# Shaping a Minibinder Against the Strands of PqqD

A tyrosine stood out on the target, Coenzyme PQQ synthesis protein D (PqqD) from Cyclobacterium, offering a ring to pack against and both hydroxyl and backbone groups for hydrogen bonds. Beside it lay nonpolar side chains on neighboring strands and an acidic edge. A 73-residue minibinder addressed this surface with two helices. All structures and outcomes described here were predicted by computer, and none was tested in the laboratory.

Target sequence: MSSKQISRSDSYVFNEIEGDIVMMDVSNGSYATLNETGKSIWLLLENPKTISEITEALLAEYEVSKEQCEKTVNEFLKKMAEANAIVIK

Starting binder: MSDEEMKRRFIKRRKGLAFLVVDAARKRPVDVDLLLSNIYNQMREEVRESGVDEEEVMKVVERIIEEAREEVQ

The two are predicted to dock like this:
Amino acid sequence: MSSKQISRSDSYVFNEIEGDIVMMDVSNGSYATLNETGKSIWLLLENPKTISEITEALLAEYEVSKEQCEKTVNEFLKKMAEANAIVIK
Amino acid sequence: MSDEEMKRRFIKRRKGLAFLVVDAARKRPVDVDLLLSNIYNQMREEVRESGVDEEEVMKVVERIIEEAREEVQ
Repeated sequence: MSSKQISRSDSYVFNEIEGDIVMMDVSNGSYATLNETGKSIWLLLENPKTISEITEALLAEYEVSKEQCEKTVNEFLKKMAEANAIVIK
Repeated sequence: MSDEEMKRRFIKRRKGLAFLVVDAARKRPVDVDLLLSNIYNQMREEVRESGVDEEEVMKVVERIIEEAREEVQ
């Protein structure tokens, strides 16, 4: 899992609107707005990354413990995978 | 944040969402009616939960959806 690459799925389109990222599943019109942490992770996935790479980037940007950061990253990625917004290879 | 500012941000975000449908339709085959209907329904629920003036805001939402539909045609 930690060595696998995570990338954005083609099933979603998104745009930045007034500093927030809004994204929509083109198959059904379901949409969501990302919070600050979700936006940071989503922007990091402009290129495929491993969970370790995502976590390291966030630890460099935010004052949080590694444990809390890993938990947050894993929770976000789980939600995105369940929504088919990311691909894990 | 004022009620006017909240309405303005809400409306601008919904315009952006509707135009994601327009942009997608220009690039790939999508069911525009399904997408716009589902977006409308989700926007309506958000208005009800937000406490903004539902009647006024939903008239603008309906125009946004119709404009997106026309842009695709």

In the binder's first helix, Arg9, Lys12 and Arg13 faced the target's acidic Glu18 and Asp20, while Leu17, Leu20 and Val21 covered a patch containing target Val13, Phe14, Val22 and Met24. In the second helix, Ile39, Gln42, Met43 and Glu46 gathered around the target's tyrosine, Tyr31. Each mutant was made by swapping residues in the working design, the best binder up to that point, and was judged against it.

## Around the tyrosine

The first mutant combined R28W, Q42N and E46I, and it ranked far worse. Arg28, in the binder's loop, had hydrogen-bonded to the backbone of target Asp10, while Gln42 and Glu46 had bonded to target Tyr31. A shorter amide and two nonpolar replacements might have broken these bonds, but the mutant could not be placed reliably on the target.

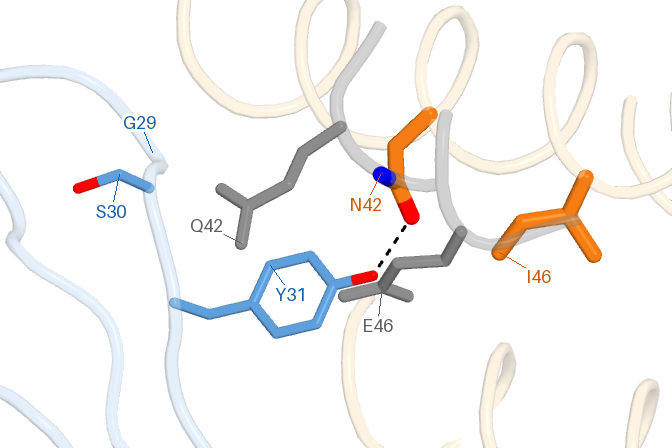
Q42N and E46I near target Gly29, Ser30 and Tyr31, with old side chains in gray, new ones in orange and target residues in blue. Only one of the repeated predictions is pictured each time, with dashes for its possible hydrogen bonds; the text goes by what most predictions agree on, which may be fewer bonds.

Predicted binding was reduced by L17M, R28K and N38F together. Binder Leu17 had rested against target Val22 and Tyr31, and Asn38, in the second helix, had bonded to the backbone of target Asn28. A phenylalanine side chain cannot make that bond, although the mutant's position was too uncertain to reveal which swap mattered.

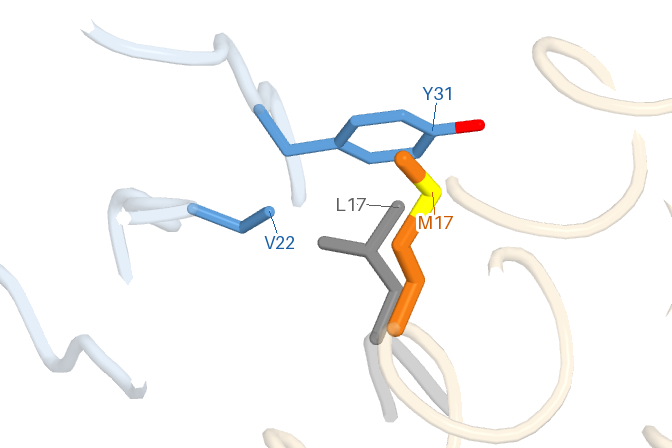
L17M beside target Val22 and Tyr31.

A mutant carrying L17I, V21G and L34M ranked far worse. Binder Val21 had met target Met24, whereas Leu34, in the second helix, had only grazed target Ser27. No dependable binding geometry emerged. Glycine may have loosened the first helix, or isoleucine's branching may have fitted poorly.

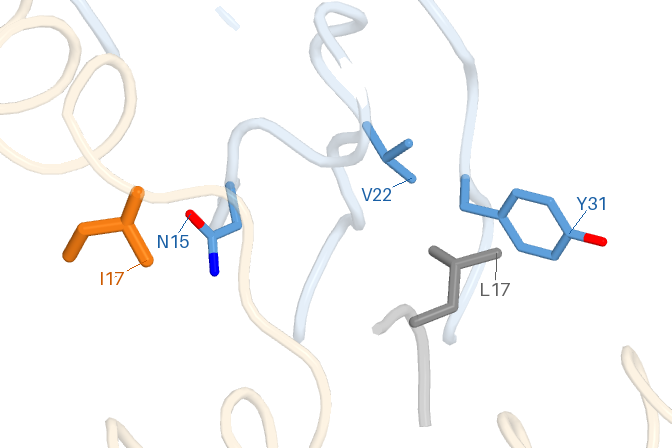
L17I, with the mutant laid onto the earlier design's pose, near target Asn15, Val22 and Tyr31.

## The nonpolar patch

With R9A, L20F and V21A in the first helix, predicted binding was essentially unchanged. Ala9 gave up the salt bridge to target Glu18, but Phe20 kept leucine's partners and also reached target Asn15 and Ile17. Ala21 still touched target Met24. Gains and losses may have canceled, or each may have been minor.

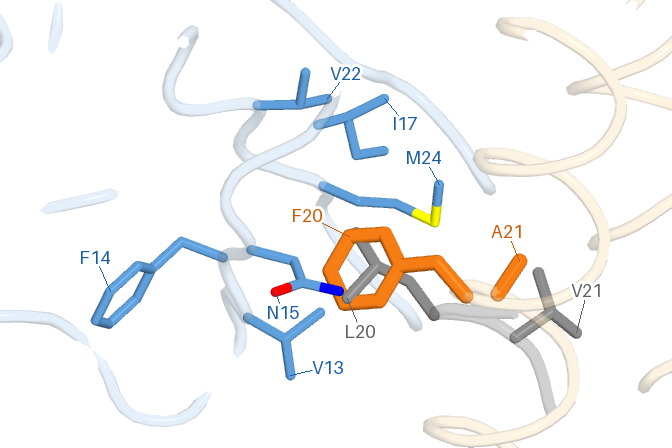
L20F and V21A among target Val13, Phe14, Asn15, Ile17 and Met24.

The single swap A24L, late in the first helix, ranked about the same. Leucine settled against target Val26, which alanine had hardly reached. However, binder Leu35 lost its own contact with that valine and Arg28 lost its bond to target Asp10, suggesting an even trade.

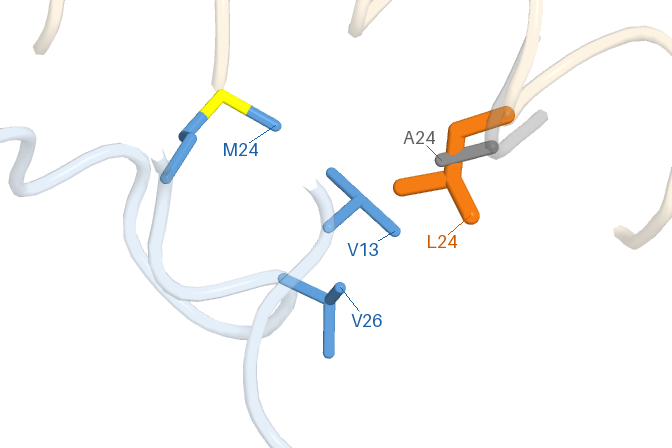
A24L near target Val13, Met24 and Val26.

L20I alone was expected to leave affinity about where it was. Isoleucine kept target Val13 and Met24 and exchanged Phe14 for Asn15 and Val22. This part of the patch seemed to accept more than one nonpolar shape. The starting binder remained the working design.

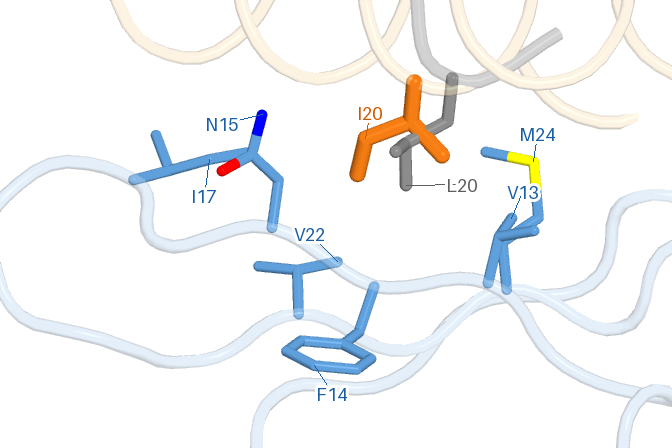
L20I among target Val13, Phe14, Asn15, Val22 and Met24.

## From the acidic edge to the tyrosine

The pair R13I and G16A, both in the first helix, was expected to enhance affinity. Arg13 had formed a salt bridge with target Asp20 and leaned on Val22, whereas Ile13 lay against target Tyr31 and Thr33. The new methyl group of Ala16 met target Ile17 and Val22. Binder Lys12 switched its salt bridge from target Glu18 to Asp20, and binder Leu17 lost contact with target Val22 and Tyr31.

New nonpolar packing and alanine's preference for helices were both plausible causes, and the two swaps could not be credited separately. Both entered the working design.

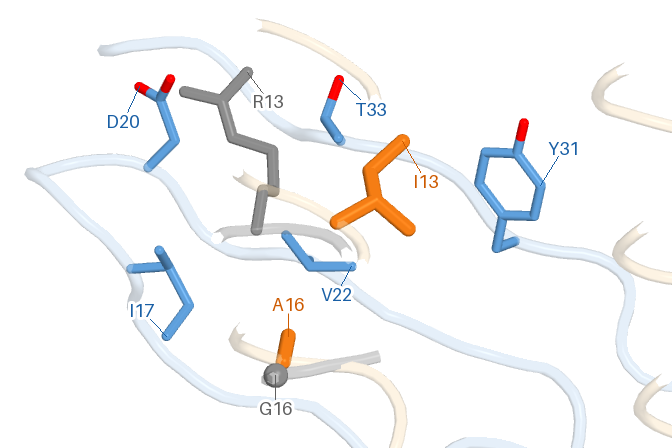
R13I and G16A with target Ile17, Asp20, Val22, Tyr31 and Thr33.

M43L, in the second helix, improved predicted binding and was carried forward. Methionine had touched target Tyr31, yet leucine made no consistent contact, so local packing did not explain the result. Among the shifts elsewhere, binder Arg9 and Lys12 paired with target Asp20 and Glu18, respectively, and binder Arg14 hydrogen-bonded to the tyrosine.

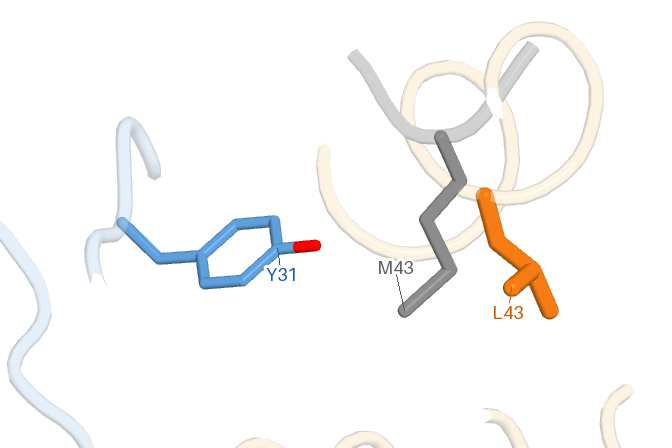
M43L near target Tyr31.

Combining L17M with L20I gave a mutant that ranked worse. In the working design, Leu17 now lay against target Val22, Met24 and Tyr31, and methionine lost the valine. Ile20 added target Asn15 and Val22. Because L20I had been neutral earlier, suspicion fell on L17M, although the background had since changed.

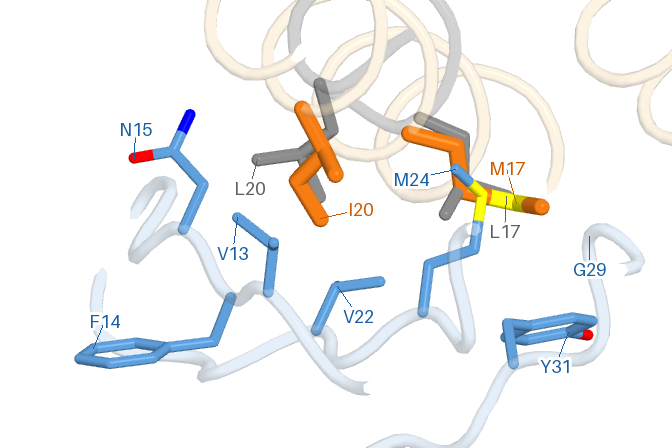
L17M and L20I with target Val13, Phe14, Asn15, Val22, Met24 and Tyr31.

## The target loop and its flanking strands

L17P with N38D greatly reduced predicted binding, and the mutant found no well-defined place on the target. Proline lacks the backbone NH that a helix needs, so it probably distorted the first helix where Leu17 had met the strands. Aspartate also lacks the side-chain donor with which Asn38 could bond to the backbone of target Asn28.

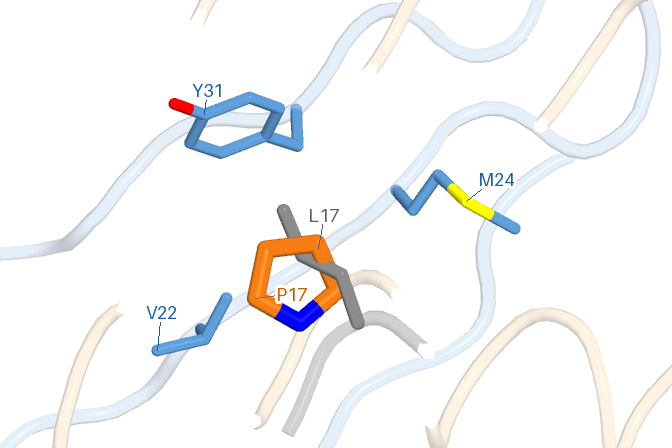
L17P facing target Val22, Met24 and Tyr31.

The mutant with R28Q, N38Q and I39N ranked better and became the working design. In the second helix, Ile39 had scarcely reached target Met24, but Asn39 hydrogen-bonded to the backbone of target Gly29 and touched Tyr31. Gln38 rested on target Asn28 and Gly29 without the earlier hydrogen bond, and Gln28 in the binder's loop gave up the bond to target Asp10.

Binder Gln42 also regained its bond to the tyrosine's backbone. Amide side chains appeared well suited to this stretch of exposed backbone, though none of the three swaps was tested alone.

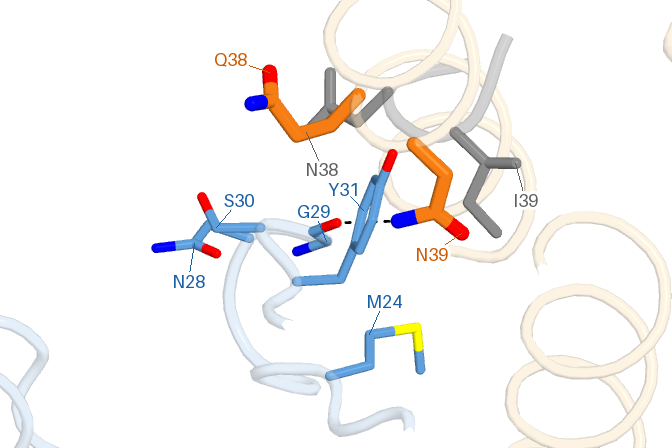
N38Q and I39N beside target Met24, Asn28, Gly29, Ser30 and Tyr31.

## The margins of the interface

Together, K12Y and L43Y were expected to reduce affinity. Tyr12 touched target Ile17 and Glu18 but could not replace lysine's salt bridge to the glutamate. Tyr43 met target Tyr31, as Leu43 by now did, while binder Ile13 lost that contact. Either the missing charge or crowding near the ring could have been responsible.

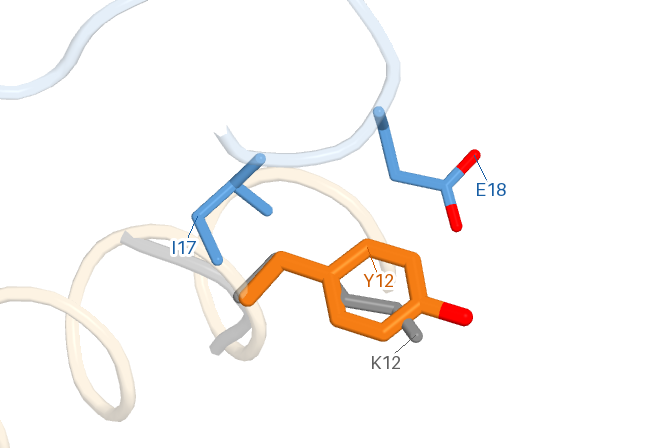
K12Y beside target Ile17 and Glu18.

The swaps L20M and V21F ranked worse as a pair. Met20 kept leucine's partners and added target Asn15, but Phe21 only brushed target Met24, against which valine had packed. Binder Ala16 also lost target Ile17. The ring may have been too bulky for a place where alanine had earlier kept the contact.

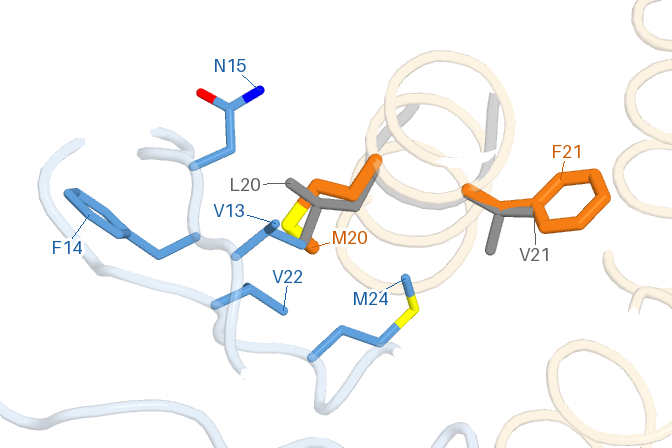
L20M and V21F with target Val13, Phe14, Asn15, Val22 and Met24.

Predicted binding was about unchanged by Q38E, Q42I and L43M in the second helix, and they were not kept. Glu38 and Met43 retained their predecessors' contacts. Ile42 lost the hydrogen bond to the backbone of target Tyr31 but lay against that residue and neighboring Ser30, so packing may have made up for the bond.

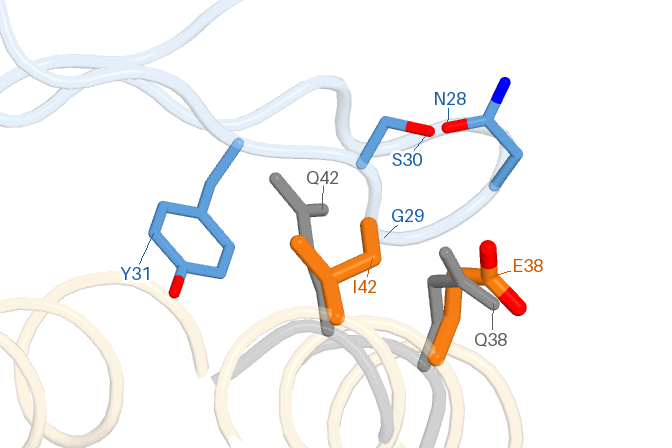
Q38E and Q42I along target Asn28, Gly29, Ser30 and Tyr31.

I13L with L43F reduced predicted binding. Leu13 kept target Tyr31 but exchanged Thr33 for Val22, and Phe43 held the tyrosine through packing and a backbone hydrogen bond. Meanwhile, binder Ala16 lost target Val22, and binder Arg9 lost its salt bridge to target Asp20. The new shapes may have nudged the first helix out of place.

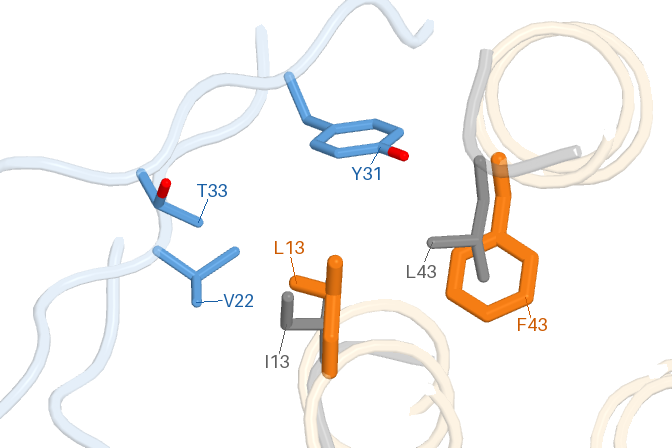
I13L and L43F near target Val22, Tyr31 and Thr33.

## The center of the interface

L17W and Q28L gave a mutant that ranked far worse, with no trustworthy arrangement on the target. Gln28 in the binder's loop had only skimmed target Val26, whereas Leu17 had sat among target Val22, Met24 and Tyr31. An oversized tryptophan was therefore the likelier cause.

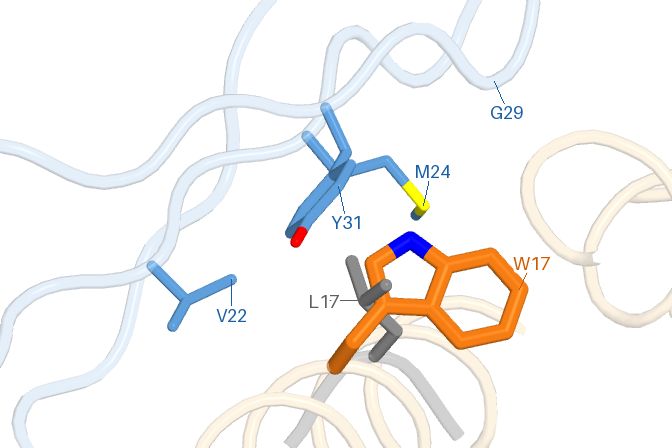
L17W with target Val22, Met24, Gly29 and Tyr31.

On its own, L17N was expected to reduce affinity sharply. Asparagine kept target Tyr31 but lost Val22 and Met24. It resembles leucine in outline, but its amide is costly to bury without hydrogen-bond partners. This single swap gave the clearest evidence that the position called for nonpolar packing.

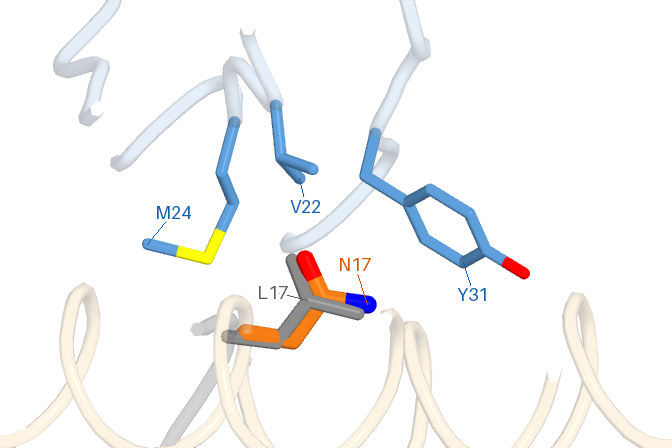
L17N facing target Val22, Met24 and Tyr31.

Predicted binding fell steeply with I13M and L17A. Ala17 lost target Val22 and Met24, and Met13 lost target Thr33. Farther away, binder Leu43 stopped packing against target Tyr31, and Glu46 lost its hydrogen bond to it. The resemblance to L17N suggested that alanine was too short to fill the center, though I13M may have contributed.

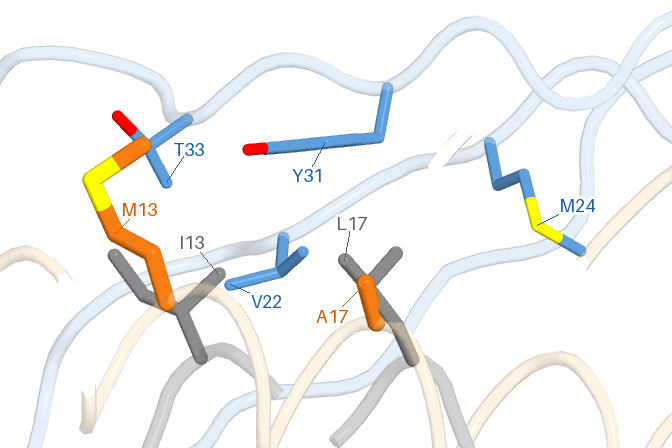
I13M and L17A with target Val22, Met24, Tyr31 and Thr33.

## The interface as a whole

The best design carried R13I, G16A, R28Q, N38Q, I39N and M43L. It ranked far better than the starting binder, and its interface was predicted with confidence.

Final binder: MSDEEMKRRFIKIRKALAFLVVDAARKQPVDVDLLLSQNYNQLREEVRESGVDEEEVMKVVERIIEEAREEVQ

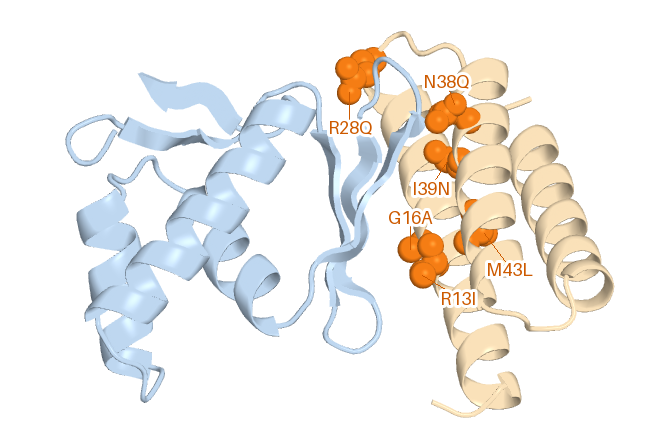
The whole final complex, with the target in pale blue, the binder in pale orange and side chains that differ from the start as orange spheres.

Above all, the predictions favored leucine at binder position 17, against target Val22, Met24 and Tyr31. Every mutant that replaced it ranked worse, although only asparagine was tested alone. Around it they favored compact nonpolar side chains, namely Ile13 together with Ala16, and Val21, while position 20 accepted leucine or isoleucine. At the edge, the binder's positively charged Arg9 and Lys12 matched target Asp20 and Glu18.

On the second helix, the favored design placed Leu35 and Gln38 against the target loop and Asn39 at the backbone of target Gly29, with Gln42, Leu43 and Glu46 around target Tyr31. Positions 38 and 42 seemed to allow some variation. The predictions argued against polar, tiny, oversized or helix-breaking residues at binder position 17 and, less firmly because those swaps came in pairs, against aromatic rings at 12, 21 and 43.